Editing a nanobody against a Saponaria officinalis protein

The target was the ubiquitin-like protease family profile domain-containing protein from Saponaria officinalis, possibly just one domain of it: MFRYEWLNISILQGWGSFLYHYGATLEVNGMVGYLCPERLSSYLHDARAMQKYVADALKIHENKRYVMGAFFENNHWMLVVFCLEDYYACILDSLQAEKKEMKIIEELKLSWILNCVQCGKRHLTRKNELECKIIKCPQQPRSYECGYYVMKWMYDITVNYSKRKDSLENCVSGSNMTAQDMDQARELCSKFCKDNLQCG

The starting nanobody, numbered sequentially rather than by an antibody scheme, was: QVQLVESGGGLVQPRGSLRLSCAASGFTSDTPVNSWYRQAPGKEREMVSTIRRFTGRTNYSDSVKGRFTISRDNAKNTVYLHMNSLKPEDTAVYYCNASSRSDSPWGQGTQVTVSS

Computed backbone of the complex, before any changes:
Amino acid sequence: MFRYEWLNISILQGWGSFLYHYGATLEVNGMVGYLCPERLSSYLHDARAMQKYVADALKIHENKRYVMGAFFENNHWMLVVFCLEDYYACILDSLQAEKKEMKIIEELKLSWILNCVQCGKRHLTRKNELECKIIKCPQQPRSYECGYYVMKWMYDITVNYSKRKDSLENCVSGSNMTAQDMDQARELCSKFCKDNLQCG
Amino acid sequence: QVQLVESGGGLVQPRGSLRLSCAASGFTSDTPVNSWYRQAPGKEREMVSTIRRFTGRTNYSDSVKGRFTISRDNAKNTVYLHMNSLKPEDTAVYYCNASSRSDSPWGQGTQVTVSS
């Protein structure tokens, strides 16, 4: 695996699986859920399948604090995090200086509506419309690093932020993404690949 | 199936205090009890207070703000309502709920009666 290449979808799928199992050892699986990046990213050529997948996943995870998934749009990996207790979603984008339209936002809102219909929500301040926020977060200096930013955020949300009383926005905006953090993310990815993807 | 059991109600004099508690049983998951409602005779059930499980953020109806305090013990999956400065208008059956679930049932409730 090359240090300066964009991460492929298989690595991000495996990372989510790793974090699910690691989260079980930390007893945080009641707080966080993970979406498959391939199914989450499929909206550009099968929007209805993606909407159904997300709606079904949100039903399964209805009592979790955070449900997150990596997605790929405009040649760029980003992370969506559903903040279920407060009925909004955050988009973490390490390259916000570039103006871009995000087609995923409309699909997330449609998925949310489908979930509300399937679940018959009884919340007193219930909303049928999902608020999607692109939040302040660490910014990458290079175009190919976005996958590692997503991996580190998924790790921090699972391990560090899931138990904190602060909002996700405050946890993420107050964090640093140093060269050491990026090295840590790359090292974790490399170790994960050696341990789980290199079979005899 | 979720089963919700409210307790702590009773007869109190005006400006008195009560502490309600609610426990959930039959849960196989992390579904939290997170809210209190009340229903006076002949009236619709209304929200009294809510609490966020993870942040601890609370919300109160205007009629109880400053007098009632909601709290939660996450380890016991139990929610409490500390009611101070009680008024005859607070007389109602009080119910807890896991309002994040579409199918959360109502328990039998606990009667709070504030004498006039």

Every structure and outcome here was predicted by computation, and none was measured.

1. We began with Arg52Asn + Phe54Gln in the binder's CDR2. Arg52 had held the target's Glu85 backbone and formed a salt bridge with Asp86, while Phe54 lay against Met31, Lys64 and Arg65. With both edits in place, the binder was predicted to underperform the starting design, which we kept. No reliable pose emerged. Losing the charge, the ring or both probably mattered.

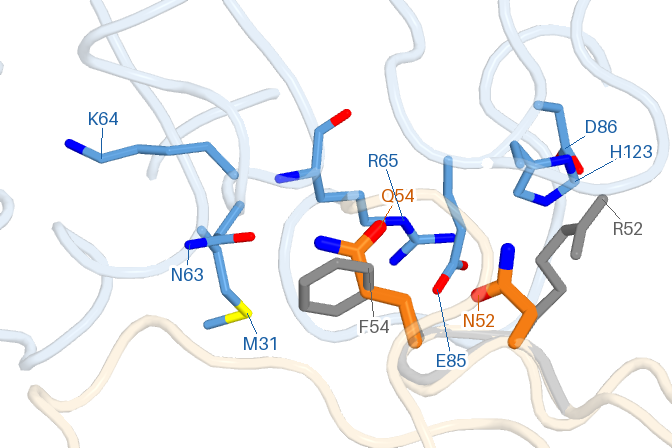
Arg52Asn + Phe54Gln is overlaid near the target's Met31, Lys64, Arg65, Glu85 and Asp86, with old side chains gray, new ones orange and target residues blue. Throughout, dashed lines are the polar contacts of just the one model drawn; a bond that most other predictions lack is treated as absent in the text.

2. Arg52Lys changed that same partner of the target's Glu85 and Asp86. As far as predicted binding went, it was beneficial, and we carried it forward. Lysine preserved arginine's contacts, and the binder's Phe54 and Thr55 gained contacts with Glu85. Perhaps the slimmer cation let the loop settle closer.

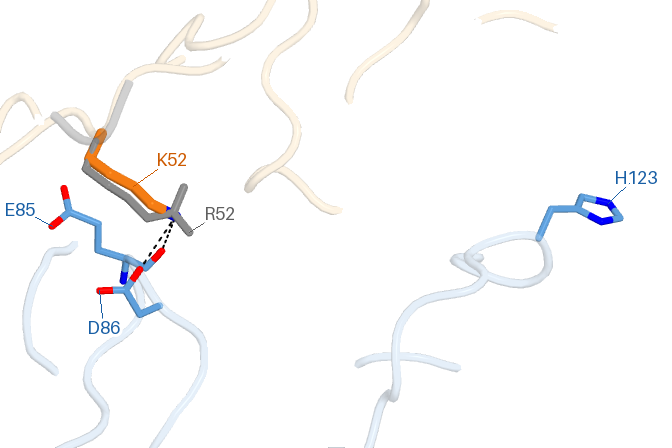
Arg52Lys is shown beside the target's Glu85 and Asp86.

3. Pro32Arg, in CDR1, replaced a proline resting on the target's Asn63. In this mutant, the modelled hold on the target was essentially unchanged, so we left the edit aside. The arginine found no steady partner, but the binder's Arg53 gained contacts with Asn63, possibly compensating.

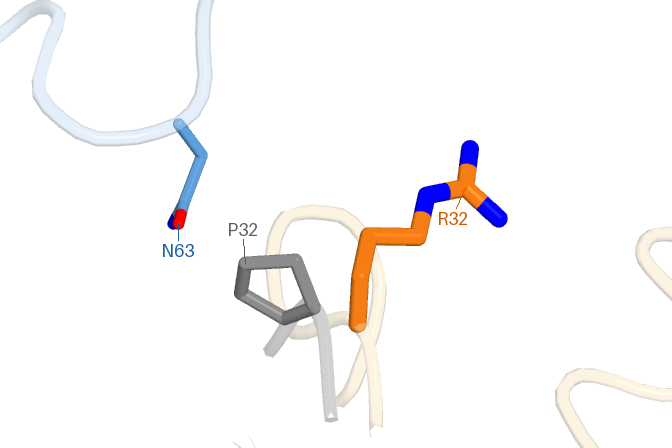
Pro32Arg is shown near the target's Asn63.

4. Ser99Glu + Ser100Asn took us to CDR3, where Ser99 had no steady contact and Ser100 grazed the target's Glu62, Tyr87 and Lys121. With this pair, the binder was predicted to outperform the best design so far, and replaced it. Glu99 only brushed Tyr87, while Asn100 packed against it and made a hydrogen bond. The longer amide may have helped, though neither edit was tested alone.

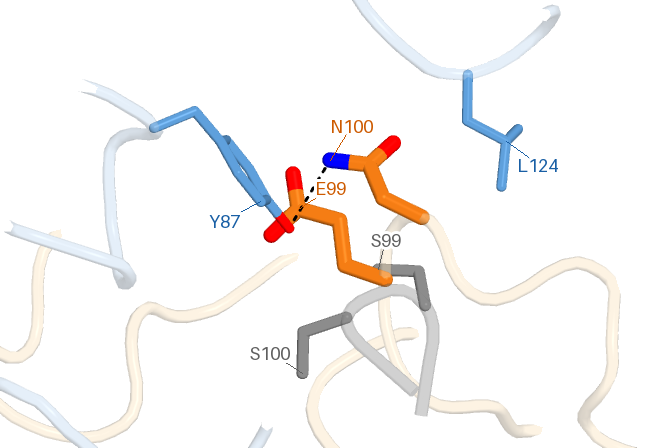
Ser99Glu + Ser100Asn is overlaid near the target's Tyr87 and Leu124.

5. Ser102Trp changed a CDR3 serine that skimmed the target's Cys119 and His123. For predicted binding, it was severely detrimental, and was dropped. The complex could not be modelled with confidence, perhaps because so large a ring did not fit.

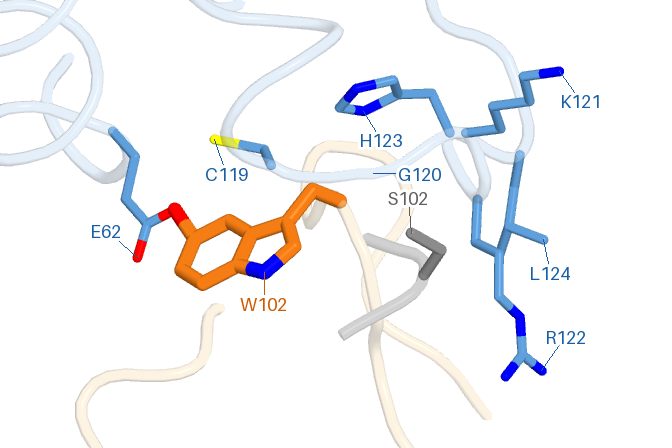
Ser102Trp is shown near the target's Glu62, Cys119 and His123.

6. Phe54His + Thr55Gln returned to CDR2. Phe54 had packed against the target's Met31, Lys64, Arg65 and Glu85, and both residues hydrogen-bonded to Glu85. The mutant's predicted hold was much weaker, and we discarded it. No dependable pose was found. Histidine may have been too polar for that surface, or glutamine too long to copy threonine's bonding.

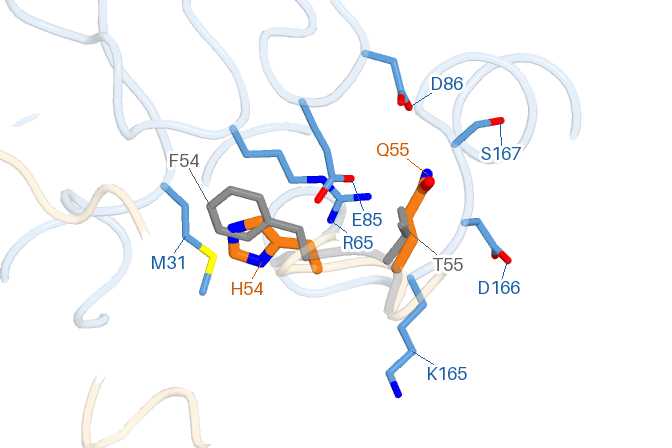
Phe54His + Thr55Gln is overlaid near the target's Met31, Arg65 and Glu85.

7. Lys52Arg + Asn100Leu altered the lysine at the target's Glu85 and Asp86 and the asparagine bonded to Tyr87. So edited, the binder was predicted to underperform the best design so far, which stayed. Leu100 packed against Leu84, Glu85 and Tyr87 but lost the hydrogen bond to Tyr87. Arg52 kept the salt bridge, yet the binder's Thr55 lost a bond to Glu85. Undoing the earlier lysine edit probably contributed.

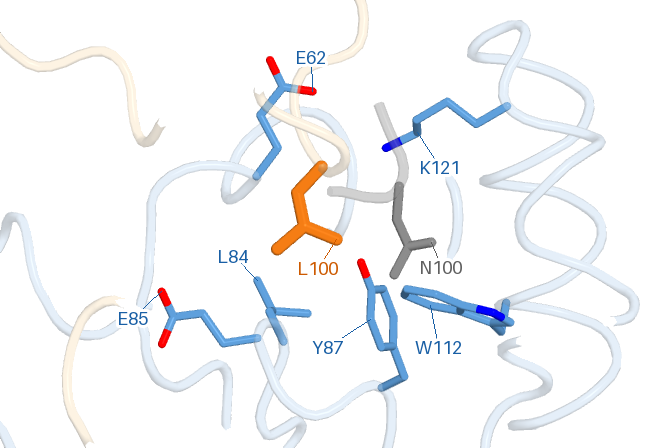
Asn100Leu is overlaid near the target's Leu84, Glu85, Tyr87 and Lys121.

8. Asp30Glu + Asp103Glu lengthened two acids: Asp30 in CDR1 grazed the target's Asn63, and Asp103 in CDR3 sat near the like-charged Glu62. For computed binding, the pair was about neutral, and was not kept. Glu30 still grazed Asn63, and Glu103 merely brushed Cys119, so apparently neither found a useful partner.

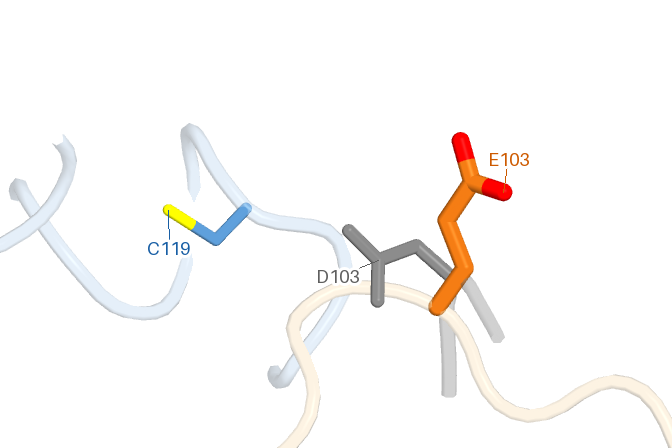
Asp103Glu is shown near the target's Cys119.

9. Thr31Pro + Pro32Arg moved CDR1's proline back one place. Thr31 had no steady contact, and Pro32 rested on the target's Asn63. The mutant's predicted hold was stronger, making it the best design so far. Contacts did not explain this: neither new residue engaged the target steadily, and the binder's Asn100 stopped packing on Tyr87. Since Pro32Arg alone had been neutral earlier, Pro31 may have helped by shaping the loop.

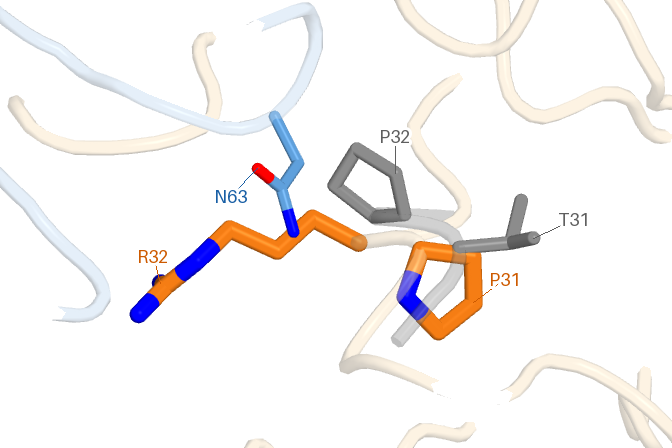
Thr31Pro + Pro32Arg is shown near the target's Asn63.

10. Asn97Ser + Arg101Lys changed CDR3 residues that made a hydrogen bond to the target's Lys121 and a salt bridge with Glu62, respectively. With these edits, the binder was predicted to fall far below the best design so far, and we moved on without them. Ser97 lost its partner, and Lys101 bonded to Glu62 only through its backbone. Both shorter side chains may have lacked the necessary reach.

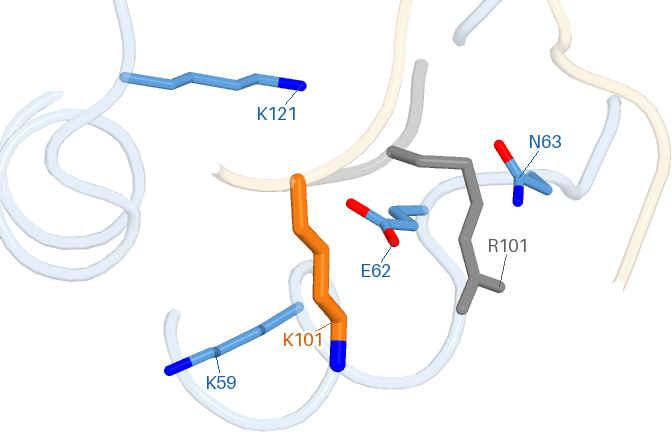
Arg101Lys is shown near the target's Lys59, Glu62, Asn63 and Lys121.

11. Asp30Ser + Asp103Ser removed the acids near the target's Asn63 and Glu62. For predicted binding, this was beneficial, and we kept both. Neither serine made steady contact, but the pose shifted. The binder's Arg32 now hydrogen-bonded to Tyr87 and the Glu85 backbone, while Arg101 gave up its salt bridge with Glu62. Shedding negative charge, which the glutamates had retained, may have allowed a better approach to this acidic patch.

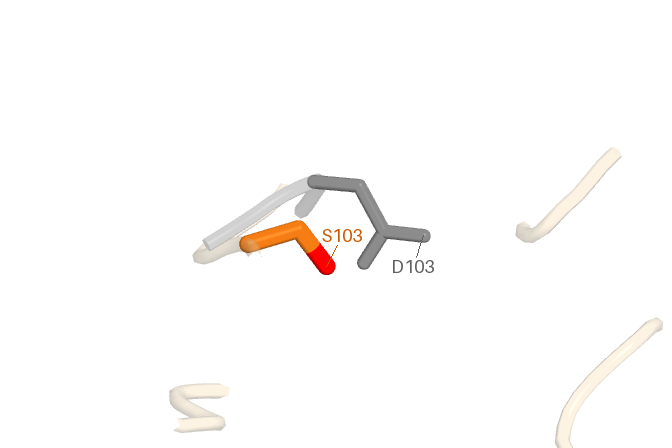
Asp103Ser is shown with the old binder overlaid on the new pose.

12. Lys52Arg + Thr55Gly changed the lysine paired with the target's Asp86 and the threonine that bonded to and packed against Glu85. The mutant's modelled hold was far weaker, so it was set aside. Arg52 retained the salt bridge, but Gly55 lost Glu85 and only skimmed Arg65 and residues around Lys165. The missing hydroxyl was a plausible cause, alongside the return to arginine.

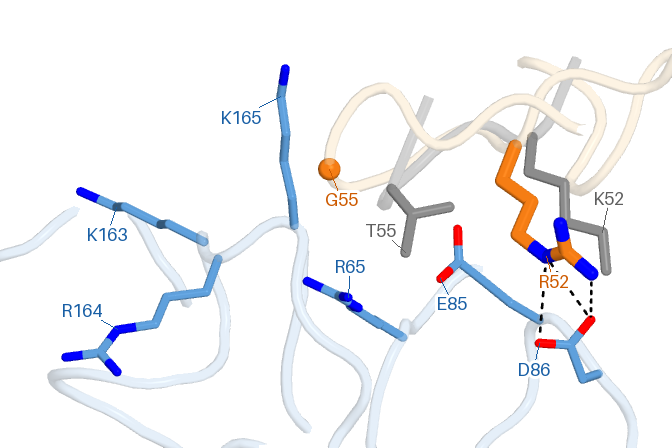
Lys52Arg + Thr55Gly is shown near the target's Arg65, Glu85, Asp86 and Lys165.

13. Arg32Tyr + Lys52Arg replaced the arginine bonded to the target's Glu85 and Tyr87, and the lysine at Asp86. With both in place, the binder was predicted to underperform the best design so far by a wide margin, and was dropped. Tyr32 bonded to the Glu62 backbone and packed broadly, but left Tyr87, as did the binder's Arg101. New contacts elsewhere apparently could not compensate, though Arg52 may have shared the blame.

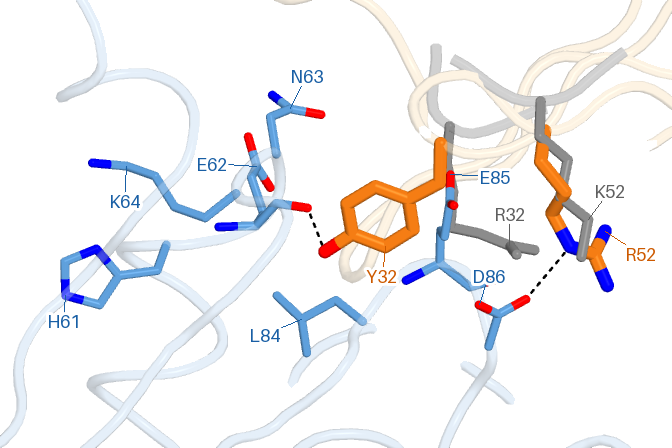
Arg32Tyr + Lys52Arg is shown near the target's Glu62, Asn63, Leu84, Glu85 and Asp86.

14. Arg101Gln + Ser102Leu came next. By now Arg101 lay against the target's Glu62, Tyr87, Trp112, Cys116 and Cys119 and bonded to Asn115 and Lys121, while Ser102 bonded to Glu62. For predicted binding, the pair was strongly detrimental, and was not kept. Gln101 just grazed Glu62, Leu102 packed on Lys59 and Cys119, and the pose shifted, taking the binder's Arg32 off Tyr87. CDR3 had probably lost its anchor.

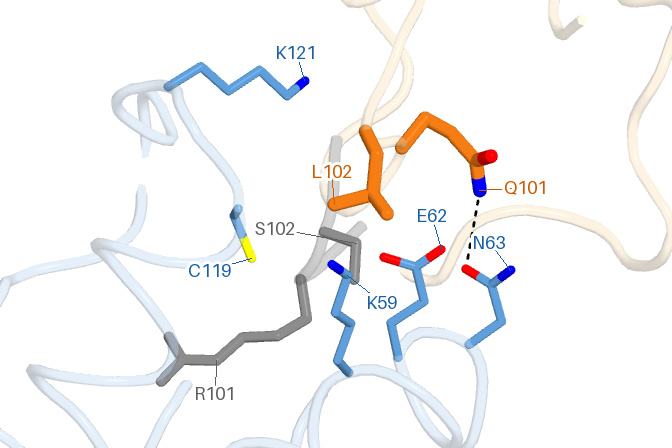
Arg101Gln + Ser102Leu is overlaid near the target's Lys59, Glu62 and Cys119.

15. Glu99Phe changed a CDR3 residue with no steady target contact. The mutant's computed hold was much weaker, so Glu99 stayed. The ring packed on the target's His123, but the binder's Ser29, Arg32 and Arg101 lost contacts with Asn63, Glu85 and Glu62, respectively. Its bulk may have displaced the loops.

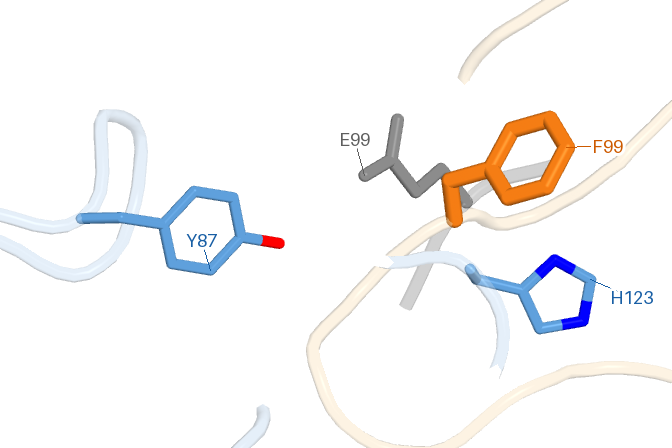
Glu99Phe is shown near the target's Tyr87 and His123.

16. Ser29Gly + Asn100Ala trimmed a CDR1 serine bonded to the target's Asn63 and an asparagine that now only brushed Asn63 and Tyr87. With this pair, the binder was predicted to trail the best design so far badly, and we discarded it. Gly29 lost the hydrogen bond, Ala100 packed on Glu62, and the binder's Arg101 left Cys116. The lost bond or altered loop shapes may have been responsible.

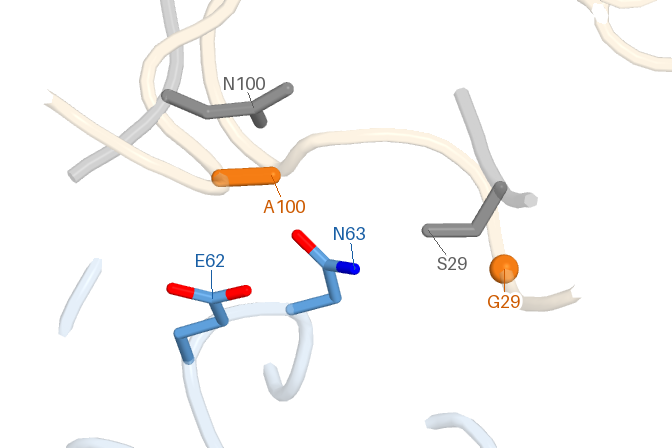
Ser29Gly + Asn100Ala is shown near the target's Glu62 and Asn63.

17. Val33Ile + Asn100Ser changed a CDR1 valine without steady contact and that same asparagine near the target's Asn63 and Tyr87. For modelled binding, this was highly detrimental, and neither edit was retained. Neither new residue made firm contact, yet the binder's Arg32 lost its bonds to Glu85 and Tyr87, suggesting an indirect effect on its placement.

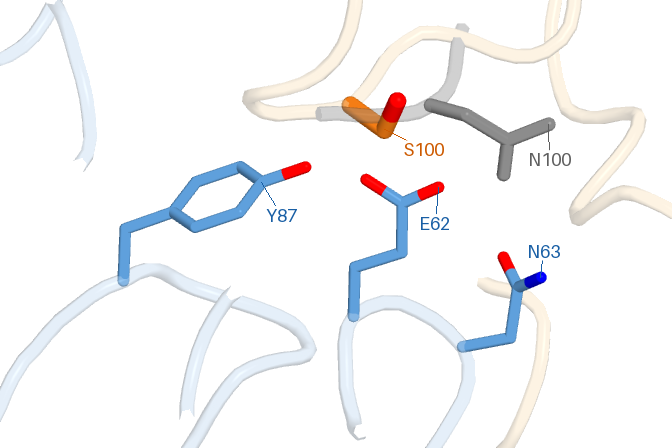
Asn100Ser is shown near the target's Glu62, Asn63 and Tyr87.

18. Arg32Leu + Arg101Lys replaced the arginine bonded to the target's Glu85 and Tyr87 and the one lying against Trp112, Cys116 and Cys119. The mutant's predicted hold was weaker, and it was not adopted. Leu32 packed on Asn63, Leu84 and Glu85 without hydrogen bonding. Lys101 kept Glu62, Trp112 and Asn115 but lost Tyr87 and the cysteines. Arginine's broad, hydrogen-bonding tip may have mattered at either site.

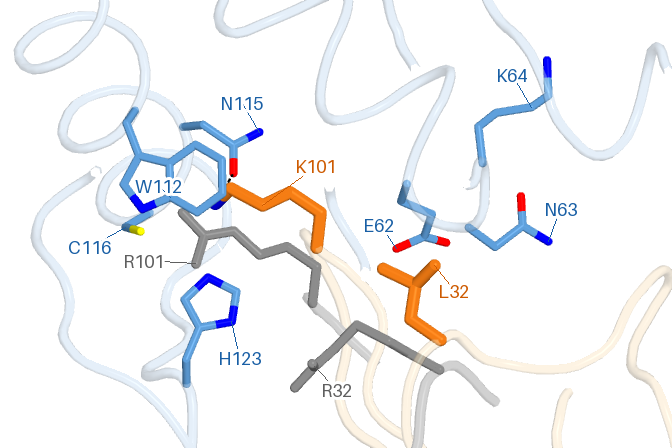
Arg32Leu + Arg101Lys is shown near the target's Glu62, Asn63, Trp112, Asn115 and Cys116.

The best design overall came from mutant 11 and carried Asp30Ser + Thr31Pro + Pro32Arg + Arg52Lys + Ser99Glu + Ser100Asn + Asp103Ser. It had a confidently modelled interface and was predicted to bind far better than the start.

Its sequence was: QVQLVESGGGLVQPRGSLRLSCAASGFTSSPRVNSWYRQAPGKEREMVSTIKRFTGRTNYSDSVKGRFTISRDNAKNTVYLHMNSLKPEDTAVYYCNAENRSSSPWGQGTQVTVSS

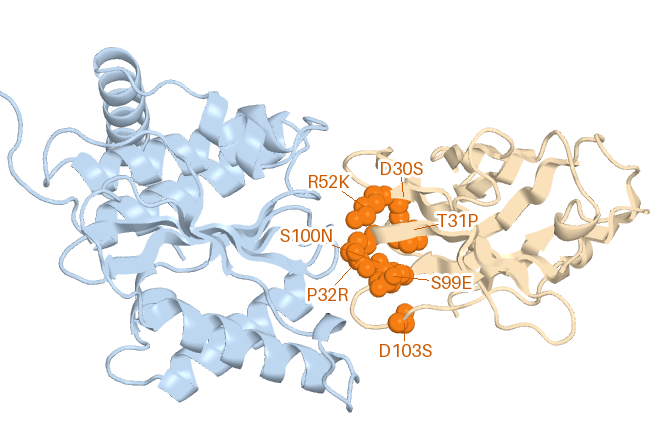
The final complex is shown with the target pale blue, the binder pale orange and the side chains changed from the start as orange spheres.

So what did this target want? Around its Glu85 and Asp86, the predictions favored positive charge and hydrogen bonding from the binder: lysine rather than arginine at 52, the unedited Arg57, a hydroxyl at Thr55, and Arg32 reaching across to Tyr87. Beside these, Phe54 supplied a hydrophobic ring against the target's Met31, Lys64 and Arg65. In CDR3, they favored a long arginine at 101 against the target's Trp112, Asn115, Cys116 and Cys119, and a small serine at 102 bonded to Glu62. The binder's Ser29 and Arg53 held the target's Asn63.

The predictions also favored keeping Pro31, Glu99 and Asn100 despite their scant contact, and avoiding acids at 30 and 103, bulky rings at 99 and 102, and hydrophobic packing gained at the expense of hydrogen bonds. Most of these preferences came from paired edits, so they were less certain than those tested singly at 52, 99 and 102.